Biochemist: The target is a response regulatory domain-containing protein from Methylophilus: MNILIVEDDLDTREILSELLELQGHAIVTASEAHHALDILRQPSAIDLLITDVSLPGMSGIELAKISKTIQPAIGIMVCSGYGEQHCEALPFSVEWSQKPLEMDAFMAAIERFSGTRQ

The starting nanobody, numbered sequentially like the target, is: QVQLQESGGGLVQAGGSLRLSCAASGSEFIYLTMGWYRQAPGKEREQVAGIKRSGRARYADSVKGRFTISRDNDTVYLQMNSLKPEDTAVYYCAALAVLRTGPITAFLYWGQGTQVTVSS

Computed backbone of the complex, before any changes:
Amino acid sequence: MNILIVEDDLDTREILSELLELQGHAIVTASEAHHALDILRQPSAIDLLITDVSLPGMSGIELAKISKTIQPAIGIMVCSGYGEQHCEALPFSVEWSQKPLEMDAFMAAIERFSGTRQ
Amino acid sequence: QVQLQESGGGLVQAGGSLRLSCAASGSEFIYLTMGWYRQAPGKEREQVAGIKRSGRARYADSVKGRFTISRDNDTVYLQMNSLKPEDTAVYYCAALAVLRTGPITAFLYWGQGTQVTVSS
Repeated sequence: MNILIVEDDLDTREILSELLELQGHAIVTASEAHHALDILRQPSAIDLLITDVSLPGMSGIELAKISKTIQPAIGIMVCSGYGEQHCEALPFSVEWSQKPLEMDAFMAAIERFSGTRQ
Repeated sequence: QVQLQESGGGLVQAGGSLRLSCAASGSEFIYLTMGWYRQAPGKEREQVAGIKRSGRARYADSVKGRFTISRDNDTVYLQMNSLKPEDTAVYYCAALAVLRTGPITAFLYWGQGTQVTVSS
């Protein structure tokens, strides 16, 4: 899959990139939302957006909404920290992951997006 | 438990070569970026080279063209050619490790260090 990771913490961004590359995915990263949107507006399809809820200037939920308008087939995973609850009903499916991310649960969630492409 | 086992240091004349190796052990870990740092007497520890699990390498400007980092699974190598007296330092293997299960948190682990001495 072509996966866009939006994460402002450099260490987390690099760790997730290396782990997903090891699984055979092509990874693009952004440290903030406007760079992510620039990537999404390019002609290359992104299969999955992985974003934090808390980003500089824009929430990951708002980023997900805009991403769906740019590339309607994009899968959405949103990562939340301790105490960051999201209750908003959305008109598209979201895979929710709570930090700290757990290896088995995280990889299983990624594989659900790969299996959906059958 | 992570153990980084270094070898290959020693004394060499300027213009000579050495090859360092470092094997990471611990079957419960995934080793991500691995690499080499060095510390000369009275100086701060500095990165020399790093290599991702994908094989993508990076180098400090001071060693580009002379040093080559390579990797075979959980073992990293540093080929040091055209050595200069300025390369004299303790060389440390470093590895970024995550557990195969549990929280995705990476820790930076260090070897004990191996002395490299380059004489004029």

Structural biologist: Every structure and outcome here comes from computational prediction, not measurement.

Biochemist: The first trial is binder R53->Y, in CDR2. The arginine has a backbone hydrogen bond to target E18 and rests against target L22. Is association predicted to become less stable?

Structural biologist: No, predicted stability is about the same, so R53 stays. Tyrosine keeps both contacts, probably because neither needs arginine's charge.

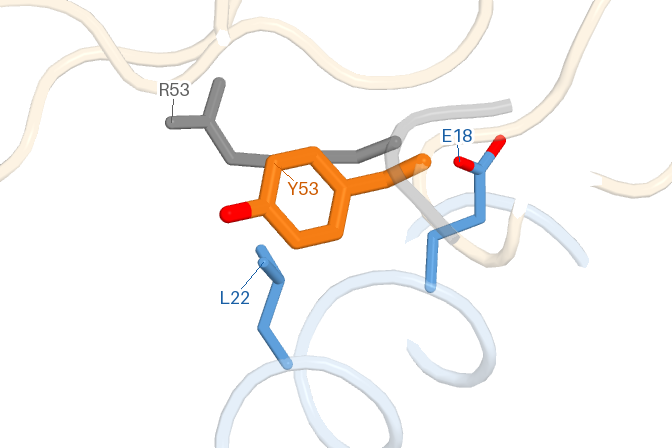
Binder R53->Y beside target E18 and L22, with the old side chain gray, the new one orange and target residues blue. Dashes in these pictures mark polar contacts in a single prediction; the text follows the consensus of the predictions, so the two can differ.

Biochemist: Next come binder L32->M, K52->G, R53->Q and T101->L. On the target, L32 contacts I15 and E18, K52 contacts E18 and salt-bridges E14, R53 meets E18 and L22, and T101 grazes M103 and D104. Where does this stand against the running best?

Structural biologist: Far behind in predicted binding, with no reliable docking. Glycine cannot supply the salt bridge, which may matter, but the changes can't be separated.

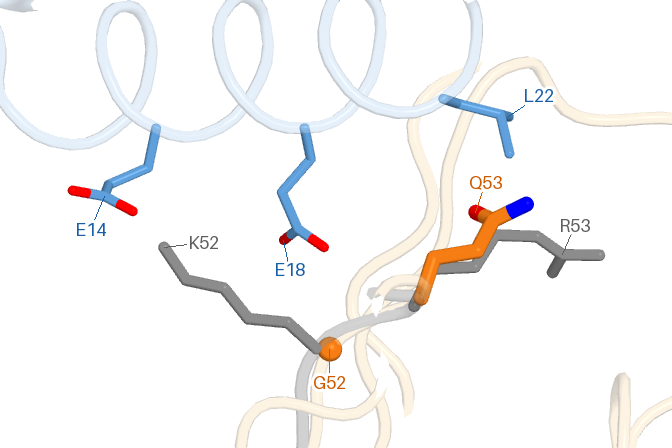
Binder K52->G and R53->Q, overlaid on the earlier pose, with target E14, E18 and L22.

Biochemist: Binder A106, in CDR3, lies against target I15. Would predicted binding be better or worse after A106->G?

Structural biologist: Better, and this becomes the running best. Glycine only brushes I15, so the contacts don't explain the gain. Perhaps the loop settles more easily without the methyl group.

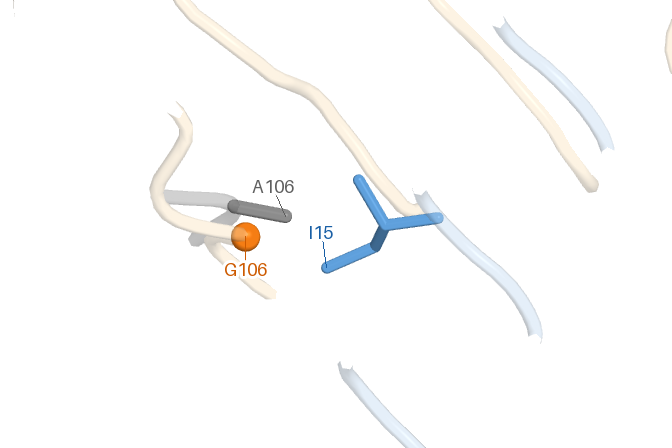
Binder A106->G beside target I15.

Biochemist: True or false: binder L32->H, replacing the CDR1 leucine against target I15 and E18, would cost predicted binding.

Structural biologist: True, a great deal, and the model cannot place the binder with confidence. A polar ring probably suits the nonpolar surface of I15 poorly.

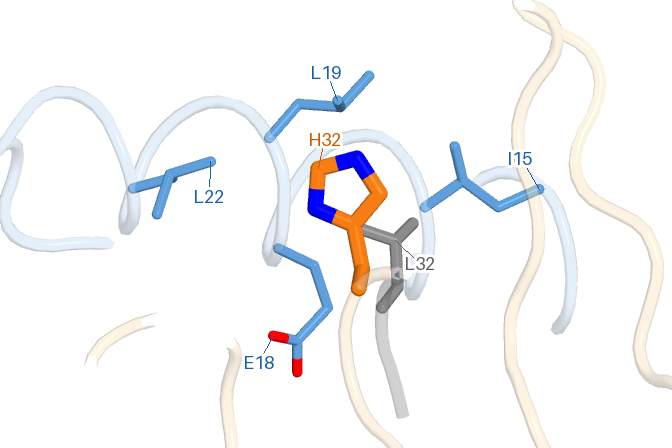
Binder L32->H with target I15, E18, L19 and L22.

Biochemist: Now binder L32->Q, P103->I and I104->G. L32 meets target I15 and E18, and P103 meets target E102. I104 nestles among target L16, L19, L101, E102, M103 and F106, with a backbone hydrogen bond to L101. Is the modelled association less stable?

Structural biologist: Yes, far less, with no dependable pose. Glycine would leave that largely hydrophobic pocket empty, though the other changes may contribute.

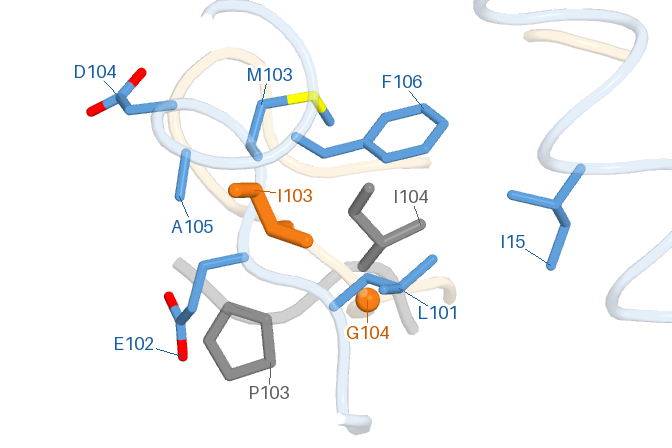
Binder I104->G and P103->I, overlaid on the earlier pose, with target I15 and L101 through F106.

Biochemist: Where do binder T33->N, R58->N, V98->F and P103->Y together place us? T33 hydrogen-bonds to target E18 through backbone and side chain, R58 has no lasting contact, V98 skims target I15, L19 and M103, and P103 touches target E102.

Structural biologist: Far behind the running best in predicted binding, and the docking is uncertain. Disturbed bonding to E18 or crowding by phenylalanine could be responsible, but neither is isolated.

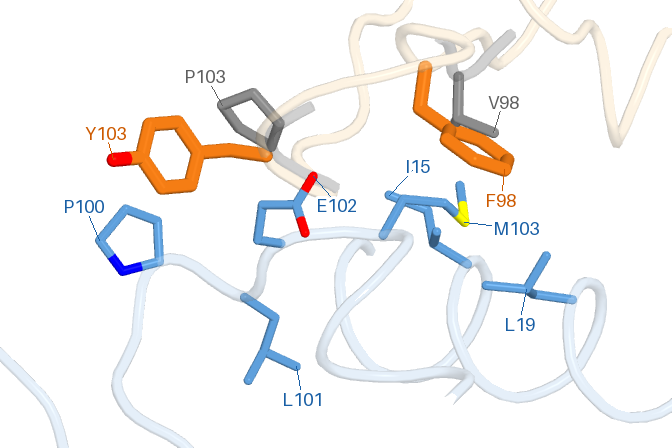
Binder V98->F and P103->Y with target I15, L19 and P100 through M103.

Biochemist: Better or worse with binder T33->I, G102->R and P103->K? T33 bonds to target E18, G102 pairs backbones with target M103, and P103 leans on target E102.

Structural biologist: Much worse, the prediction says, with no trustworthy placement. Isoleucine lacks threonine's hydroxyl, and arginine may not fit where glycine brings the backbones together. Either could hurt.

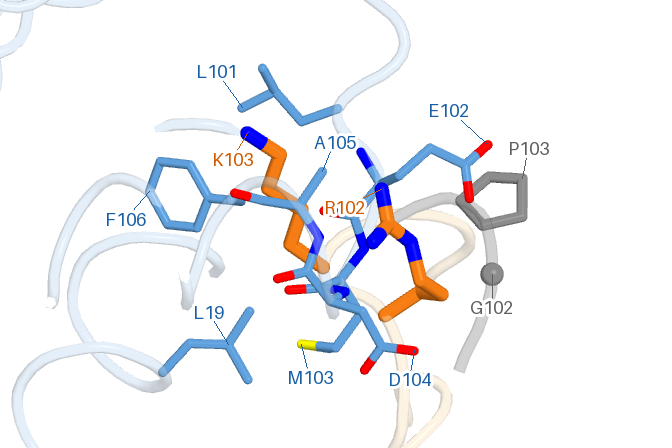
Binder P103->K and G102->R, overlaid on the earlier pose, with target L19 and L101 through F106.

Biochemist: True or false: binder T33->F, T101->W and G102->H would cost binding. These replace the hydrogen-bonding partners of target E18 and M103, plus T101, which lightly touches target M103 and D104.

Structural biologist: True, the predicted loss is large and no clear pose emerges. Rings replace small residues throughout, so crowding is plausible, though I can't say where.

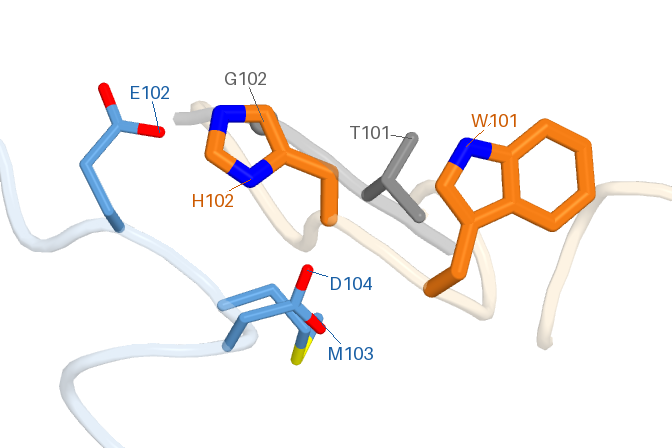
Binder G102->H and T101->W with target E102, M103 and D104.

Biochemist: Take binder I30->D, T33->V, R53->L and P103->V. On the target, I30 grazes L19, L22 and M103, T33 bonds to E18, R53 meets E18 and L22, and P103 touches E102. Does the complex become less stable?

Structural biologist: Yes, far less in the prediction. D30 has no persistent contact, and V33 loses the E18 bonds, merely brushing target E14. L53 keeps arginine's contacts, V103 shifts to target P100, and binder S54 gains a backbone bond to E18. Valine resembles threonine without the hydroxyl, so I suspect that loss, though it isn't tested alone.

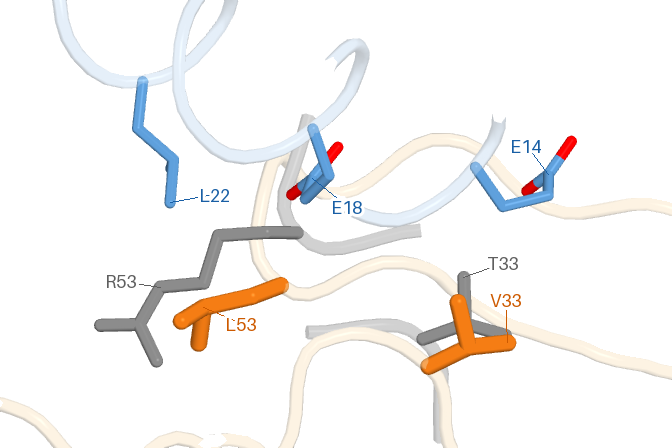
Binder R53->L and T33->V with target E14, E18 and L22.

Biochemist: Where does binder P103->R alone stand, replacing the proline against target E102?

Structural biologist: Level with the running best in predicted binding, so it isn't kept. Arginine lies against target P100 and makes a backbone hydrogen bond to E102. Proline's rigidity seems dispensable.

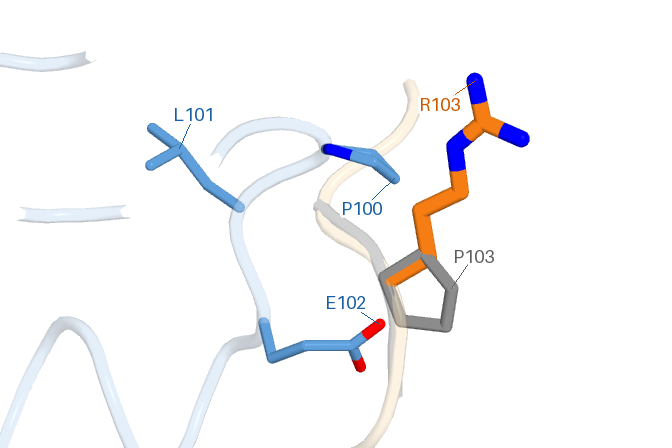
Binder P103->R with target P100, L101 and E102.

Biochemist: Better or worse after binder I30->L, L32->Y, S54->F and G102->D? On the target, I30 skims L19, L22 and M103, L32 contacts I15 and E18, S54 brushes E21, and G102 bonds to M103's backbone.

Structural biologist: Predicted binding is much worse, without a credible pose. Aspartate near acidic target E102 and D104 could be repelled, and the added rings could crowd the helix.

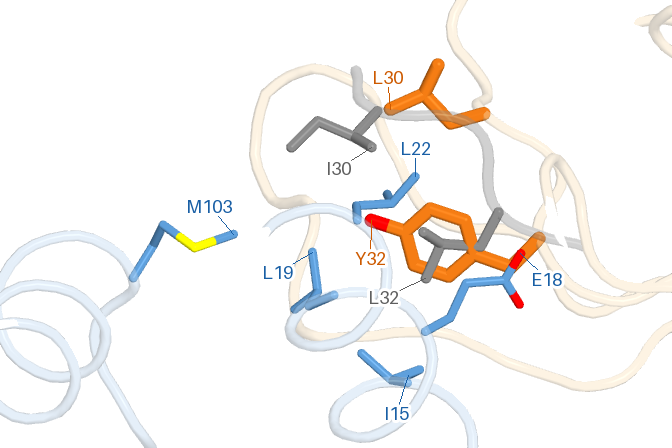
Binder L32->Y and I30->L with target I15, E18, L19, L22 and M103.

Biochemist: True or false: binder I30->T, R58->K, V98->F and G102->R would cost binding. I30 and V98 graze target L19 and M103, among others, R58 has no regular partner, and G102 pairs with target M103's backbone.

Structural biologist: True, predicted binding drops sharply and the placement is unresolved. Every variant replacing binder G102 so far fares badly, suggesting glycine matters, but each carries other changes.

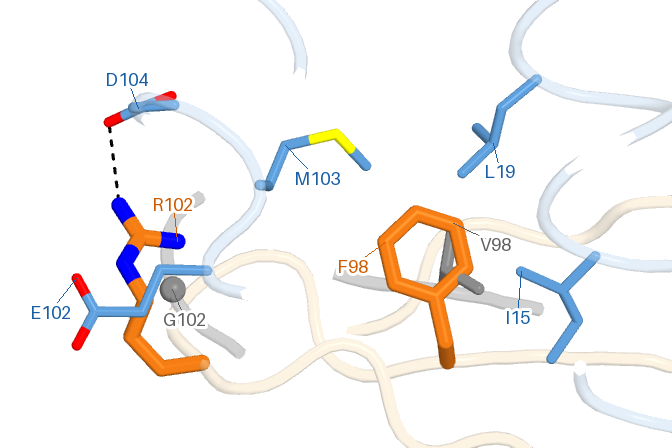
Binder V98->F and G102->R with target I15, L19, E102, M103 and D104.

Biochemist: Does binder I104->S alone, in the pocket lined by target L16, L19, L101, M103 and F106, destabilize the modelled association?

Structural biologist: Yes, greatly, and no convincing pose remains. Serine could still offer the backbone bond to L101, so the likely cause is lost hydrophobic filling, as with glycine.

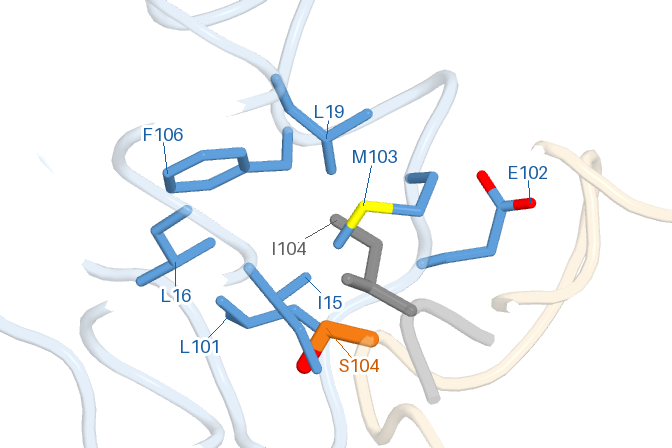
Binder I104->S with target I15, L16, L19, L101 through M103, and F106.

Biochemist: Next are binder Y31->I, K52->R and P103->Y. Y31 has no consistent contact, K52 in the running best simply rests on target E18, and P103 touches target E102. Where does this variant stand?

Structural biologist: Ahead in predicted binding, and all three changes carry forward. R52 keeps the E18 contact, salt-bridges target E14 and E21, and hydrogen-bonds to target S17. Binder S54 gains a hydrogen bond to E21, Y103 covers target P100 and E102, and I31 stays uninvolved. Arginine's broad charged tip plausibly suits this acidic helix face, but the credit is shared.

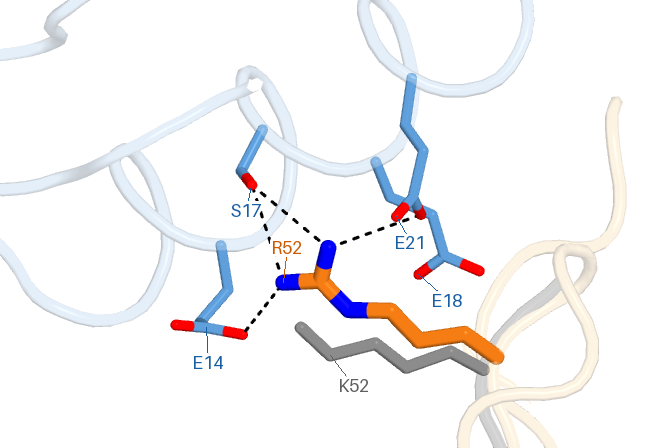
Binder K52->R with target E14, S17, E18 and E21.

Biochemist: Binder L32 now touches target I15, E18 and L19. Better or worse with L32->Y alone?

Structural biologist: Worse, by prediction. Tyrosine trades L19 for target L22. Binder T33 gains a hydrogen bond to target E14, and binder L96 reaches target D11 and E14, but binder I104 loses target L19 and E102. The ring seems to shift the binder at its anchor's expense.

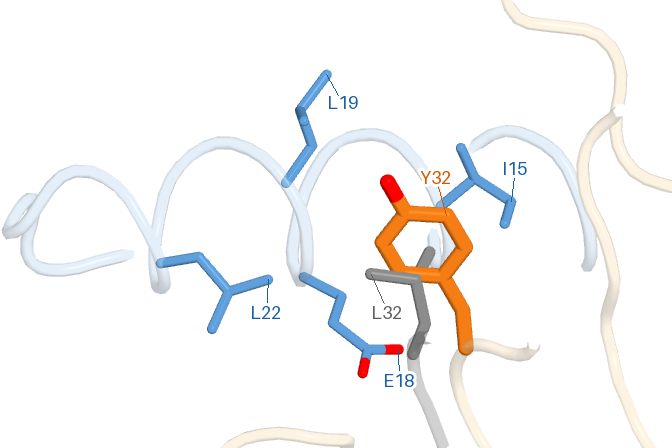
Binder L32->Y with target I15, E18, L19 and L22.

Biochemist: True or false: binder R53->K, L96->R, L99->Y and L108->Q would cost binding. R53 meets target E18 and L22. In CDR3, L96 grazes target I15, L99 grazes target M103, and L108 has no stable contact.

Structural biologist: False; predicted binding improves, making this the running best. R96 salt-bridges target D11 and settles against I15, while the other positions keep their previous roles. Pairing with another acid is the likeliest reason, though R96 isn't tested alone.

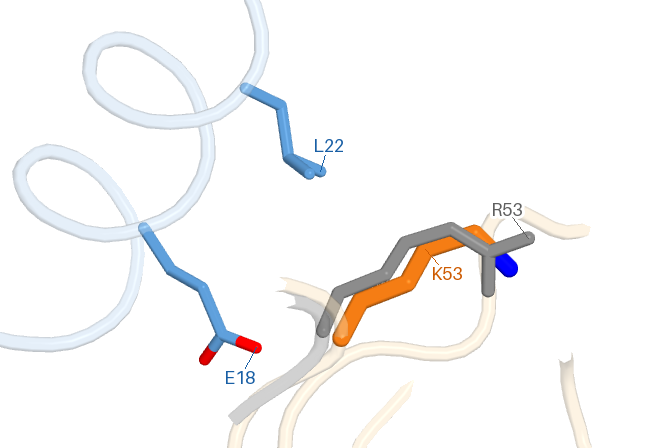
Binder R53->K with target E18 and L22.

Biochemist: Does binder L32->F, replacing the leucine against target I15 and E18, make the predicted association less stable?

Structural biologist: Yes, so leucine stays. Phenylalanine adds target L19 and L22, but binder R96 loses target I15 and binder I104 loses L19. As with tyrosine, the ring appears to displace useful neighbors.

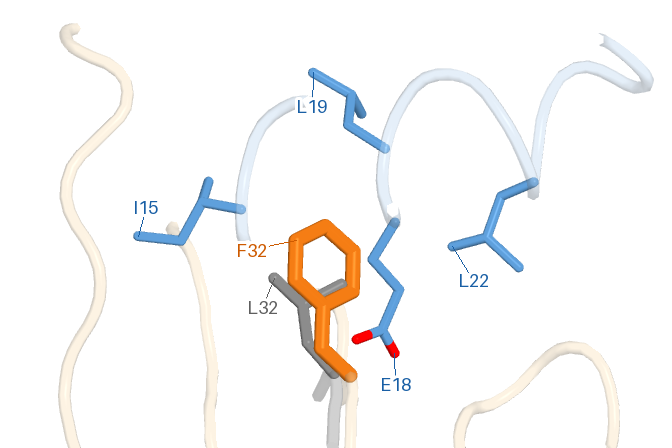
Binder L32->F with target I15, E18, L19 and L22.

Biochemist: Which design is best overall?

Structural biologist: The one carrying binder Y31->I, K52->R, R53->K, L96->R, L99->Y, P103->Y, A106->G and L108->Q. Its predicted binding is far better than the start's, with a confidently modelled interface: QVQLQESGGGLVQAGGSLRLSCAASGSEFIILTMGWYRQAPGKEREQVAGIRKSGRARYADSVKGRFTISRDNDTVYLQMNSLKPEDTAVYYCAARAVYRTGYITGFQYWGQGTQVTVSS

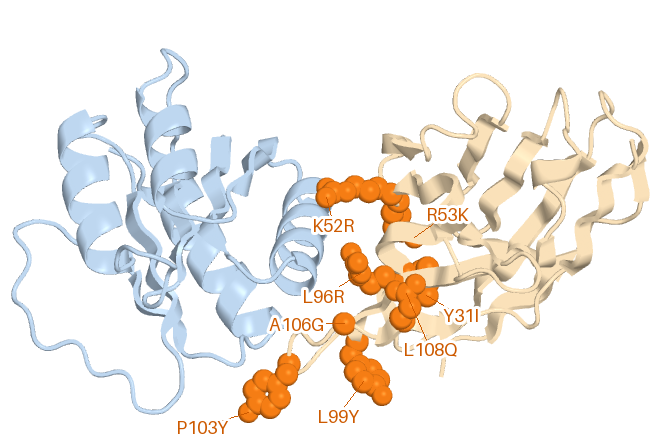
The final complex, with the target pale blue, the binder pale orange and side chains differing from the start as orange spheres.

Biochemist: What does this target want from a binder?

Structural biologist: The predictions favor a hydrophobic anchor, binder I104, in the pocket formed by target L16, L19, L101, M103 and F106. Backbone bonds from binder G102 and I104 hold the adjoining target loop and helix. Leucine suits binder position 32, against target I15, and glycine beats alanine at binder 106.

Along the acidic helix, they favor positive charges and hydrogen-bond donors. Binder R52 pairs with target E14 and E21, R96 with D11, and the unchanged R58 with E14, while binder T33 bonds to E18 and S54 to E21. Binder positions 53 and 103 are more tolerant, with lysine against target L22 and tyrosine over target P100 and E102 in the best design.

The predictions argue against a small or polar residue at binder 104 and against rings at 32, even ones that add contacts. Replacing binder T33 or G102 also looks risky, though that evidence comes only from combined changes.